**Computational Design of a Minibinder Against a Phosphoesterase from Thermoprotei**

We start with two sequences: the target, a phosphoesterase from Thermoprotei, and a 76-residue minibinder.

Target sequence: MITYTVNWRALLVGIVSDSHDNLKVVEKAVPMLRRSGIDLLIHLGDIISPFTLLKFLQIECRVLILIGNNDGDLLSLREVAHKAGATLRHYSHVVEVDGFKVLLMHGQGSAEQTLEIVNSLARSQSFDVVMYGHTHKIDIRTVGKCLVINPGELCGYLTGNSTLALFDTSTKKVEIISIE
Starting binder sequence: MSPEKQLELHLVALATMSDPDKEKYFGQMSDFLYKNLKKQIDSEELKKLLSDSLEENRDSYSDDQIEFIEDLIAKA

Co-folded model of the target and the binder:
Amino acid sequence: MITYTVNWRALLVGIVSDSHDNLKVVEKAVPMLRRSGIDLLIHLGDIISPFTLLKFLQIECRVLILIGNNDGDLLSLREVAHKAGATLRHYSHVVEVDGFKVLLMHGQGSAEQTLEIVNSLARSQSFDVVMYGHTHKIDIRTVGKCLVINPGELCGYLTGNSTLALFDTSTKKVEIISIE
Amino acid sequence: MSPEKQLELHLVALATMSDPDKEKYFGQMSDFLYKNLKKQIDSEELKKLLSDSLEENRDSYSDDQIEFIEDLIAKA
Repeated sequence: MITYTVNWRALLVGIVSDSHDNLKVVEKAVPMLRRSGIDLLIHLGDIISPFTLLKFLQIECRVLILIGNNDGDLLSLREVAHKAGATLRHYSHVVEVDGFKVLLMHGQGSAEQTLEIVNSLARSQSFDVVMYGHTHKIDIRTVGKCLVINPGELCGYLTGNSTLALFDTSTKKVEIISIE
Repeated sequence: MSPEKQLELHLVALATMSDPDKEKYFGQMSDFLYKNLKKQIDSEELKKLLSDSLEENRDSYSDDQIEFIEDLIAKA
């Protein structure tokens, strides 16, 4: 009897955070994400305006947005997301993506406080993946079974590097992409 | 996404944004509309979307925004 291992279907997830209305970078990132064939875009917060959301919607994939600490135009973000069929959630949310239990959070307080929360959540082994933003710093590592992902800042204002992440659920691998 | 749906979403954003952002965003929306107006959206659908937005949201638009939208309707 030949037994075939069931392969996870590839679900390519685009992960962005802290775009802070840098429209020049967003306009470069959108066609790249579209060409990559992502099935889901996750924005981990601090998108800022609905105009940036409108740009991401041109990728034509499922879109999930977390509200971050600088997202002040909540009514407009909510109305645009609702009309477009995108999902908007506050600060943290748990989803299942291709069988992975994923905790999404923006972060809060200092970068150090955010990292303490993320490390505690990862050490708990309650999640297969923890995705977070807020610190503007890339963080890709494994804690037990838990893959920790911070895509860095898309805006590039704090680090000088505009980055996003691609997460391949079939391999559980993460690629960081720099936007020039 | 169709140009009509893109316009609809842009009008939702414009009508619901805070006042300072409306002025910033309007310039960007104007560029989008001029690039797409005559080539991609059916004339009657464009008139309908713009007219519906004015009817529902006139109090949310500035005078300059109303004038721009009315000019687009007249040119459609």

Every structure and every binding outcome discussed here is inferred by computation; none is measured.

Now the site. The binder's helix 1 lies along target helices that offer a greasy patch (P50, F51, L54, L57, V80, A84) edged by polar and charged residues (E60, D73, S76, E79, K83). In the starting model, binder M1 packs on L57 and E60, E8 forms a salt bridge with K83, T16 hydrogen-bonds to S76, and Y25 and Q28, both on helix 2, pack on F51. Each candidate below carries its mutations together and is compared with the parent sequence, the best design so far.

1. After M1->I, K5->D and A13->G, the binder is predicted to show a large loss in affinity relative to the parent sequence, which stays in place. In the parent, M1 covers L57 and E60, the K5 side chain hydrogen-bonds to the backbone of K83, and A13 packs on P50. The candidate's own contacts can't be modelled reliably. One plausible factor is that aspartate is too short to replace lysine's reach, but the three changes can't be separated.

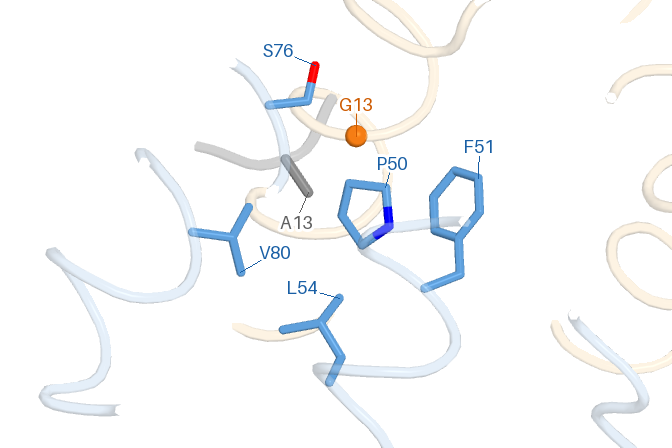
Close-up of A13->G near target residues P50, F51, L54, S76 and V80, with the old side chain gray, the new one orange and the target blue. Throughout, dashed lines are the polar contacts of just the one model drawn; the text goes by what most predictions agree on, which may be fewer bonds.

2. Now, when it comes to T16->Y, Y25->F and D71->E, predicted binding to the target gets much worse, so the parent sequence stays. T16, on helix 1, hydrogen-bonds to S76 and packs on S76 and E79. Y25 packs on F51, while D71, on helix 4, has no steady target contact. The new pose is too uncertain to read. Tyrosine's bulk at 16 may be hard to fit where threonine sits.

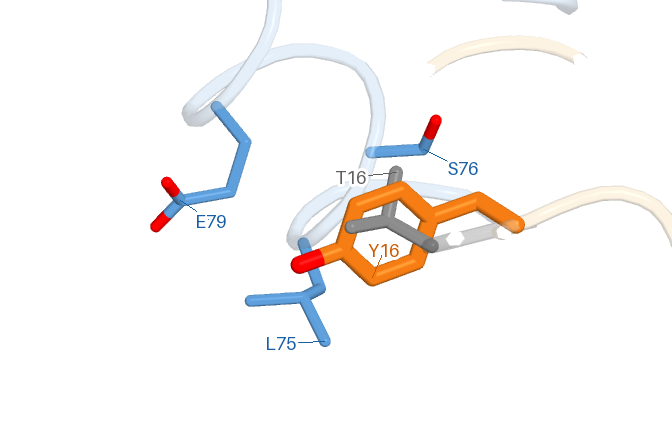
Close-up of T16->Y, laid onto the earlier design's pose, with target residues L75, S76 and E79.

3. Looking at M1->V, Y25->R and Q28->H, the predicted binding verdict is unfavorable, by a plain margin, and the parent sequence is kept. Y25 and Q28 both rest on target F51, and M1 rests on L57 and E60. The model gives no dependable replacement contacts. Arginine lacks tyrosine's aromatic ring, which may weaken the packing on F51, though the other two mutations could matter as much.

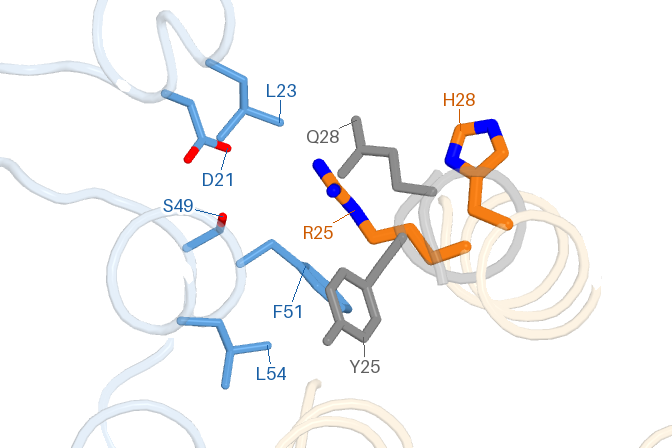
Close-up of Y25->R and Q28->H around target residues D21, L23, S49, F51 and L54.

4. For E8->K, M17->L and S18->E, predicted binding to the target is far lower; the parent sequence stands. E8 pairs its negative charge with K83, M17 only grazes P50, D73 and S76, and the backbone of S18 hydrogen-bonds to D73. How the candidate sits is unclear. Still, the charges suggest a reason: lysine would face lysine at K83, and glutamate would come close to aspartate at D73.

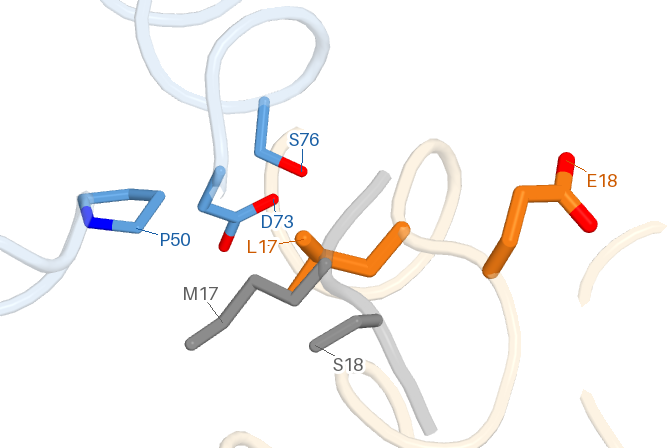
Close-up of M17->L and S18->E beside target residues P50, D73 and S76.

5. T16->H, K22->R and Y25->F together are predicted to weaken binding to the target by a wide margin, and the parent sequence is unchanged. T16 gives up a side chain that bonds to S76 and packs on S76 and E79; K22, on helix 2, had no steady contact to lose. The modelled arrangement isn't trustworthy. Histidine is larger than threonine, so crowding is possible, but Y25->F also removes a hydroxyl.

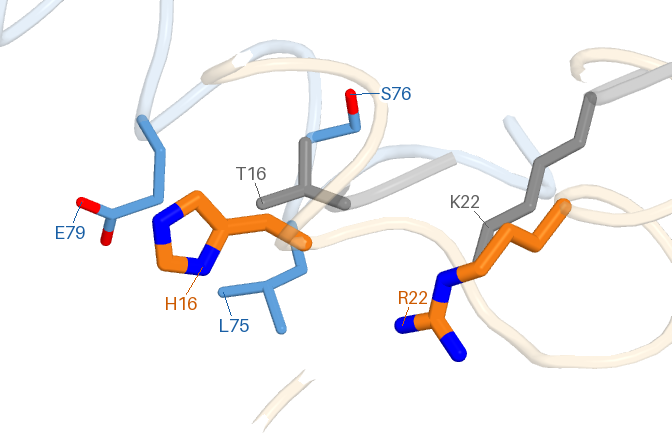
Close-up of T16->H and K22->R with target residues L75, S76 and E79.

6. M1->Y, A13->S and T16->H are, by prediction, a large loss for binding, and the parent sequence carries on. All three positions touch the target: M1 at L57 and E60, A13 at P50 and, through its backbone, S76, and T16 at S76 and E79. No reliable new contacts emerge. Tyrosine is a stiffer, bulkier side chain than methionine, which may suit the edge by L57 poorly.

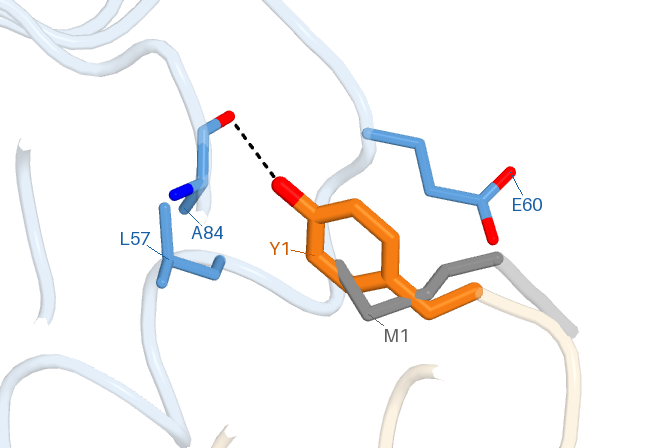
Close-up of M1->Y with target residues L57, E60 and A84.

7. After A13->Y, T16->N and Q28->I, the binder is expected to show a large loss in affinity relative to the parent sequence, which again stays. A13 is a small residue packed against P50, T16 bonds to S76, and Q28 lies on F51. The candidate's placement is unresolved. A large ring in place of alanine's methyl group probably crowds the interface, although asparagine and isoleucine may contribute too.

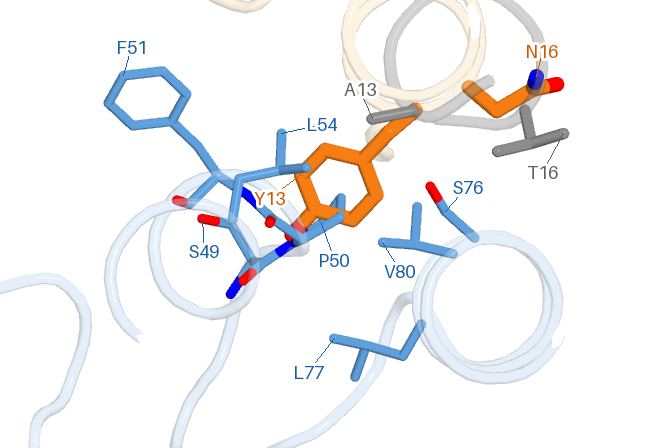
Close-up of A13->Y and T16->N, laid onto the earlier design's pose, with target residues S49, P50, F51, L54, S76, L77 and V80.

8. Now, when it comes to D21->S, K39->E and D71->E, predicted binding to the target gets better, and this candidate becomes the parent sequence. Binder D21, on helix 2, had no steady contact; S21 now hydrogen-bonds to target D73. S18 adds a hydrogen bond to D73, and Y25 gains one to the target's own D21, while its packing on F51 and A13's backbone bond to S76 are lost. Removing a negative charge near D73 plausibly helps. Positions 39 and 71 still touch nothing steadily.

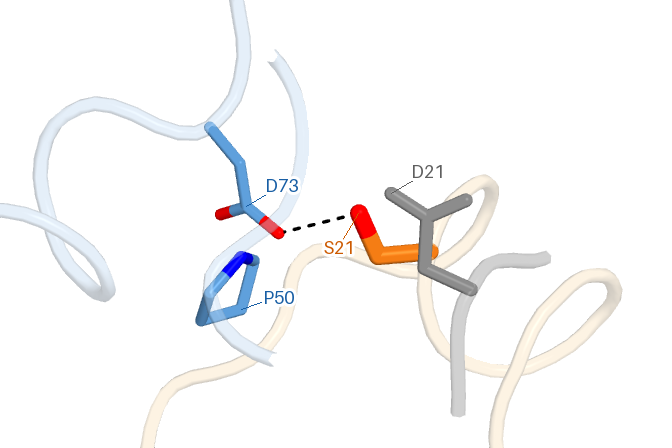
Close-up of D21->S with target residues P50 and D73.

9. Looking at N36->V and Q65->N, the predicted binding verdict is unfavorable, by a plain margin, so the parent sequence holds. Neither position, 36 on helix 2 or 65 on helix 4, has a steady target contact before or after. Elsewhere, Y25 regains packing on F51 while E8 loses its packing on K83. These mixed shifts don't settle why the candidate falls behind.

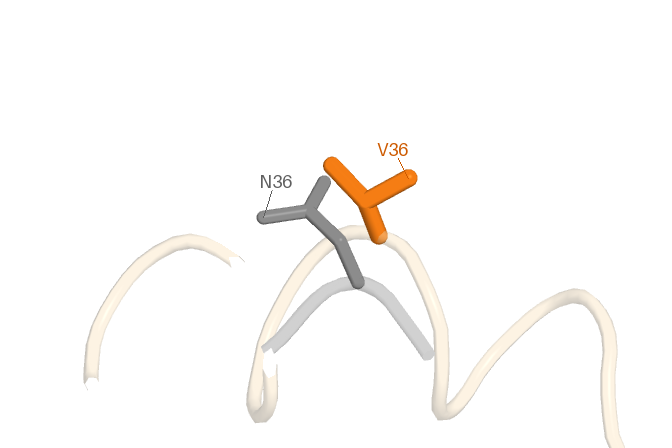
Close-up of N36->V, with no target residue close enough to be drawn.

10. For H10->Y, M17->I and Q28->R, predicted binding to the target is lower, and the parent sequence remains. Y10 keeps L54 and adds F51, and I17 keeps P50 and adds F51 and D73. But R28 loses F51, S21 loses its bond to D73, and Y25 loses its bond to D21. The likely lesson is that extra packing doesn't make up for lost polar contacts, though no single mutation can be blamed.

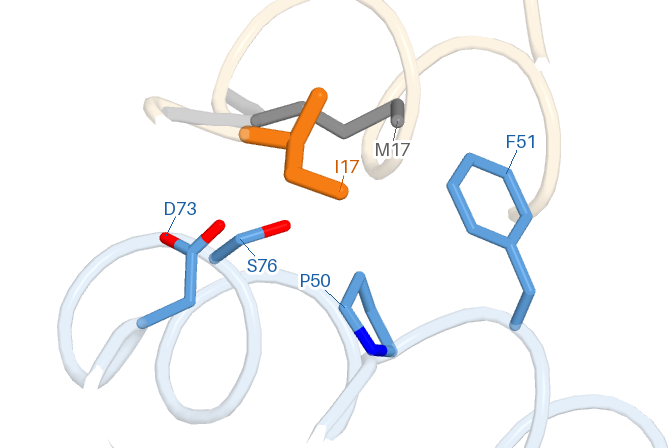
Close-up of M17->I with target residues P50, F51, D73 and S76.

11. Q40->K and L46->I together are predicted to strengthen binding to the target, and the candidate becomes the parent sequence. Residue 40 is on helix 2 and residue 46 on helix 3, and neither touches the target steadily in either version. The visible gains are elsewhere: V12 now packs on K83, and Y25 packs on F51 again. Any benefit from these mutations is therefore indirect, and the contacts don't show how it arises.

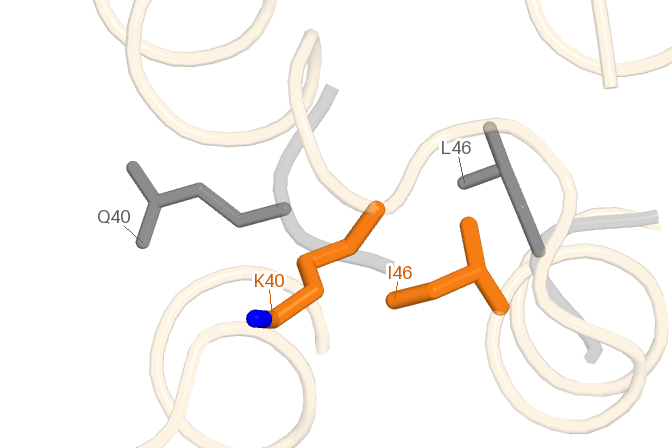
Close-up of Q40->K and L46->I, with no target residue close enough to be drawn.

12. M1->V, Y25->L and Q28->R are, by prediction, a large loss for binding, so the parent sequence stays. By now Y25 does a lot: it hydrogen-bonds to D21 and packs on D21, L23, S49 and F51. The candidate's pose can't be trusted in detail. Leucine has no hydroxyl to make that bond and no ring, a probable cost, with M1 and Q28 changed alongside.

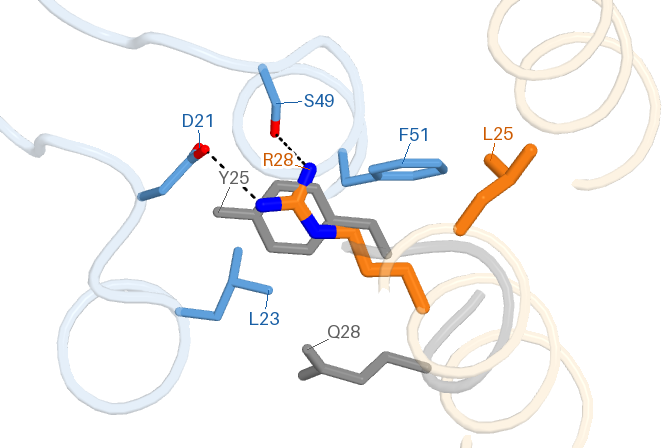
Close-up of Y25->L and Q28->R with target residues D21, L23, S49 and F51.

13. After M1->A, Q6->P and F32->E, the binder is predicted to show a large loss in affinity relative to the parent sequence, which is retained. M1 packs on L57 and E60, Q6 lightly touches Q58, and F32 lightly touches K55 and Q58. The new interface is not defined with confidence. Proline tends to disrupt helices, and Q6 is in helix 1, so damage to that helix is a reasonable suspicion.

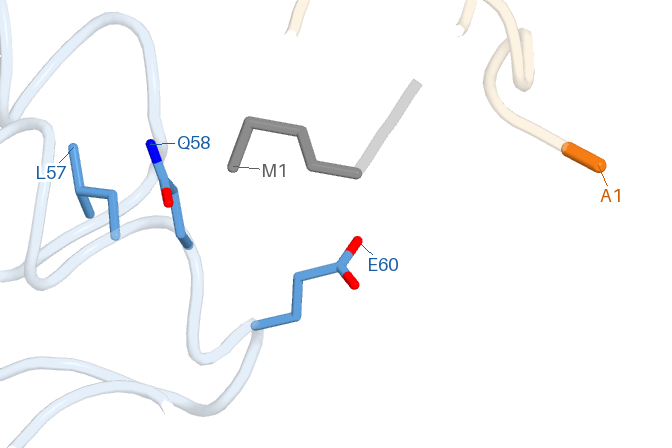
Close-up of M1->A, laid onto the earlier design's pose, with target residues L57, Q58 and E60.

14. Now, when it comes to Y34->F and Q65->N, predicted binding to the target gets much worse, and the parent sequence is untouched. Neither residue has a steady target contact in either version. At a distance, M1 loses its packing on L57 and E60 and E8 loses its packing on K83, while A13 gains P50. Those losses fit the direction of the result, but not clearly its size.

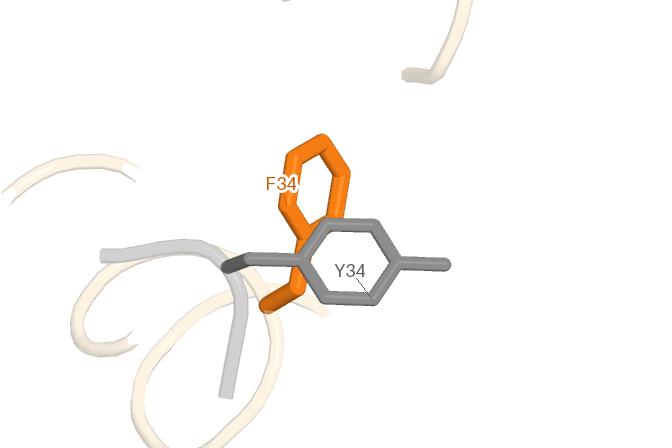
Close-up of Y34->F, with no target residue close enough to be drawn.

15. Looking at L9->F, A13->N and S18->R, the predicted binding verdict is strongly unfavorable; the parent sequence continues. L9 packs on K83 and A84, A13 sits lightly among P50, L54, S76 and V80, and S18 makes two kinds of hydrogen bond to D73, one through its backbone. No firm replacement contacts can be read. All three new side chains are larger, so crowding is a fair inference.

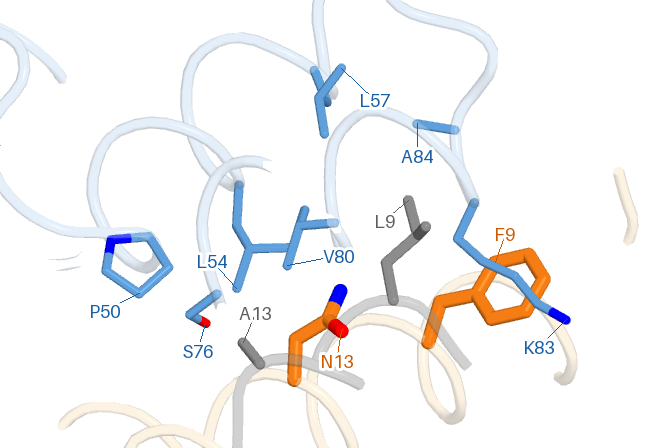
Close-up of L9->F and A13->N, laid onto the earlier design's pose, with target residues P50, L54, L57, S76, V80, K83 and A84.

16. For N36->V, I41->M and K75->R, predicted binding to the target is higher, and this candidate becomes the parent sequence. V36 now brushes Q58; positions 41 and 75 stay clear of the target. Q6 gains a hydrogen bond to Q58, A13's backbone bonds to S76 again, and F32 packs on F51. Some packing by M1, E8 and Y25 is lost. The new contacts may outweigh those losses, but the credit can't be divided.

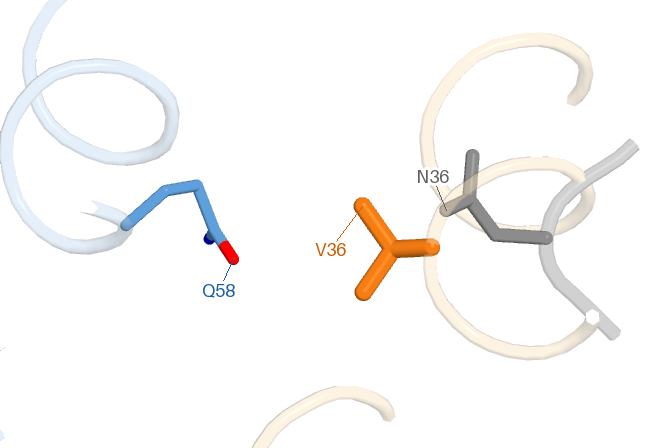
Close-up of N36->V with target residue Q58.

17. T16->H, Y25->S and Q28->M together are predicted to weaken binding to the target by a wide margin, so the parent sequence is kept. T16 bonds to S76, Y25 bonds to D21 and packs on L23, S49 and F51, and Q28 packs on F51. The candidate's contacts remain uncertain. Serine is much smaller than tyrosine and has no ring, so it probably leaves F51 poorly covered.

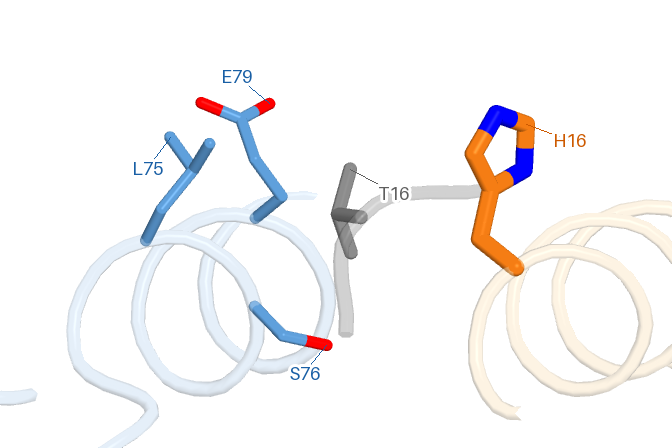
Close-up of T16->H, laid onto the earlier design's pose, with target residues L75, S76 and E79.

The best design is therefore the candidate with N36->V, I41->M and K75->R, built on the two earlier gains. It is predicted to bind far better than the starting sequence.

Final binder sequence: MSPEKQLELHLVALATMSDPSKEKYFGQMSDFLYKVLKEKMDSEEIKKLLSDSLEENRDSYSDDQIEFIEELIARA

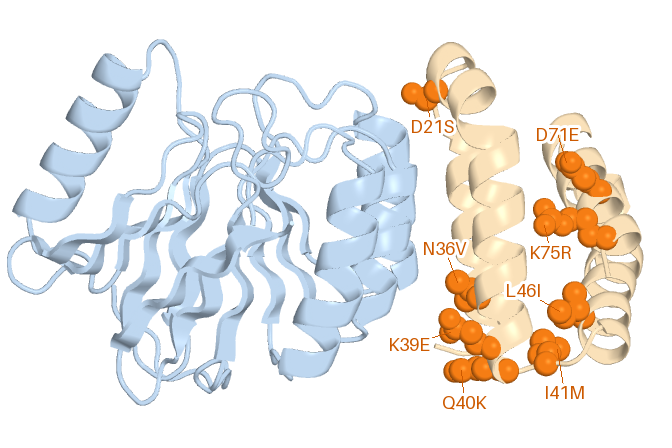
The whole final complex, with the target pale blue, the binder pale orange, and side chains that differ from the start shown as orange spheres.

So what does this target want from a binder? The predictions favor a small residue at 13 and threonine at 16, where helix 1 meets P50, S76 and E79; every replacement tried at either position sits in a losing candidate. They favor a negative charge at 8 to pair with K83, and methionine at 1 to cover L57. Near D73, they favor small polar residues: serine at 18 and, since the first gain, at 21. At 25, tyrosine offers both a ring for F51 and a hydroxyl for D21, and phenylalanine, arginine, leucine and serine all appear in losing candidates. Glutamine at 28 also looks worth keeping beside F51.

What to avoid, on the same evidence, is positive charge facing K83, negative charge crowding D73, and bulk at 13 or 16. Away from the interface, Q65->N appears in two losing candidates, whereas N36->V appears in one that loses and one that gains, so its effect depends on its company. Nearly all of these mutations were tried in groups, so each lesson is a well-supported preference, not a proven rule.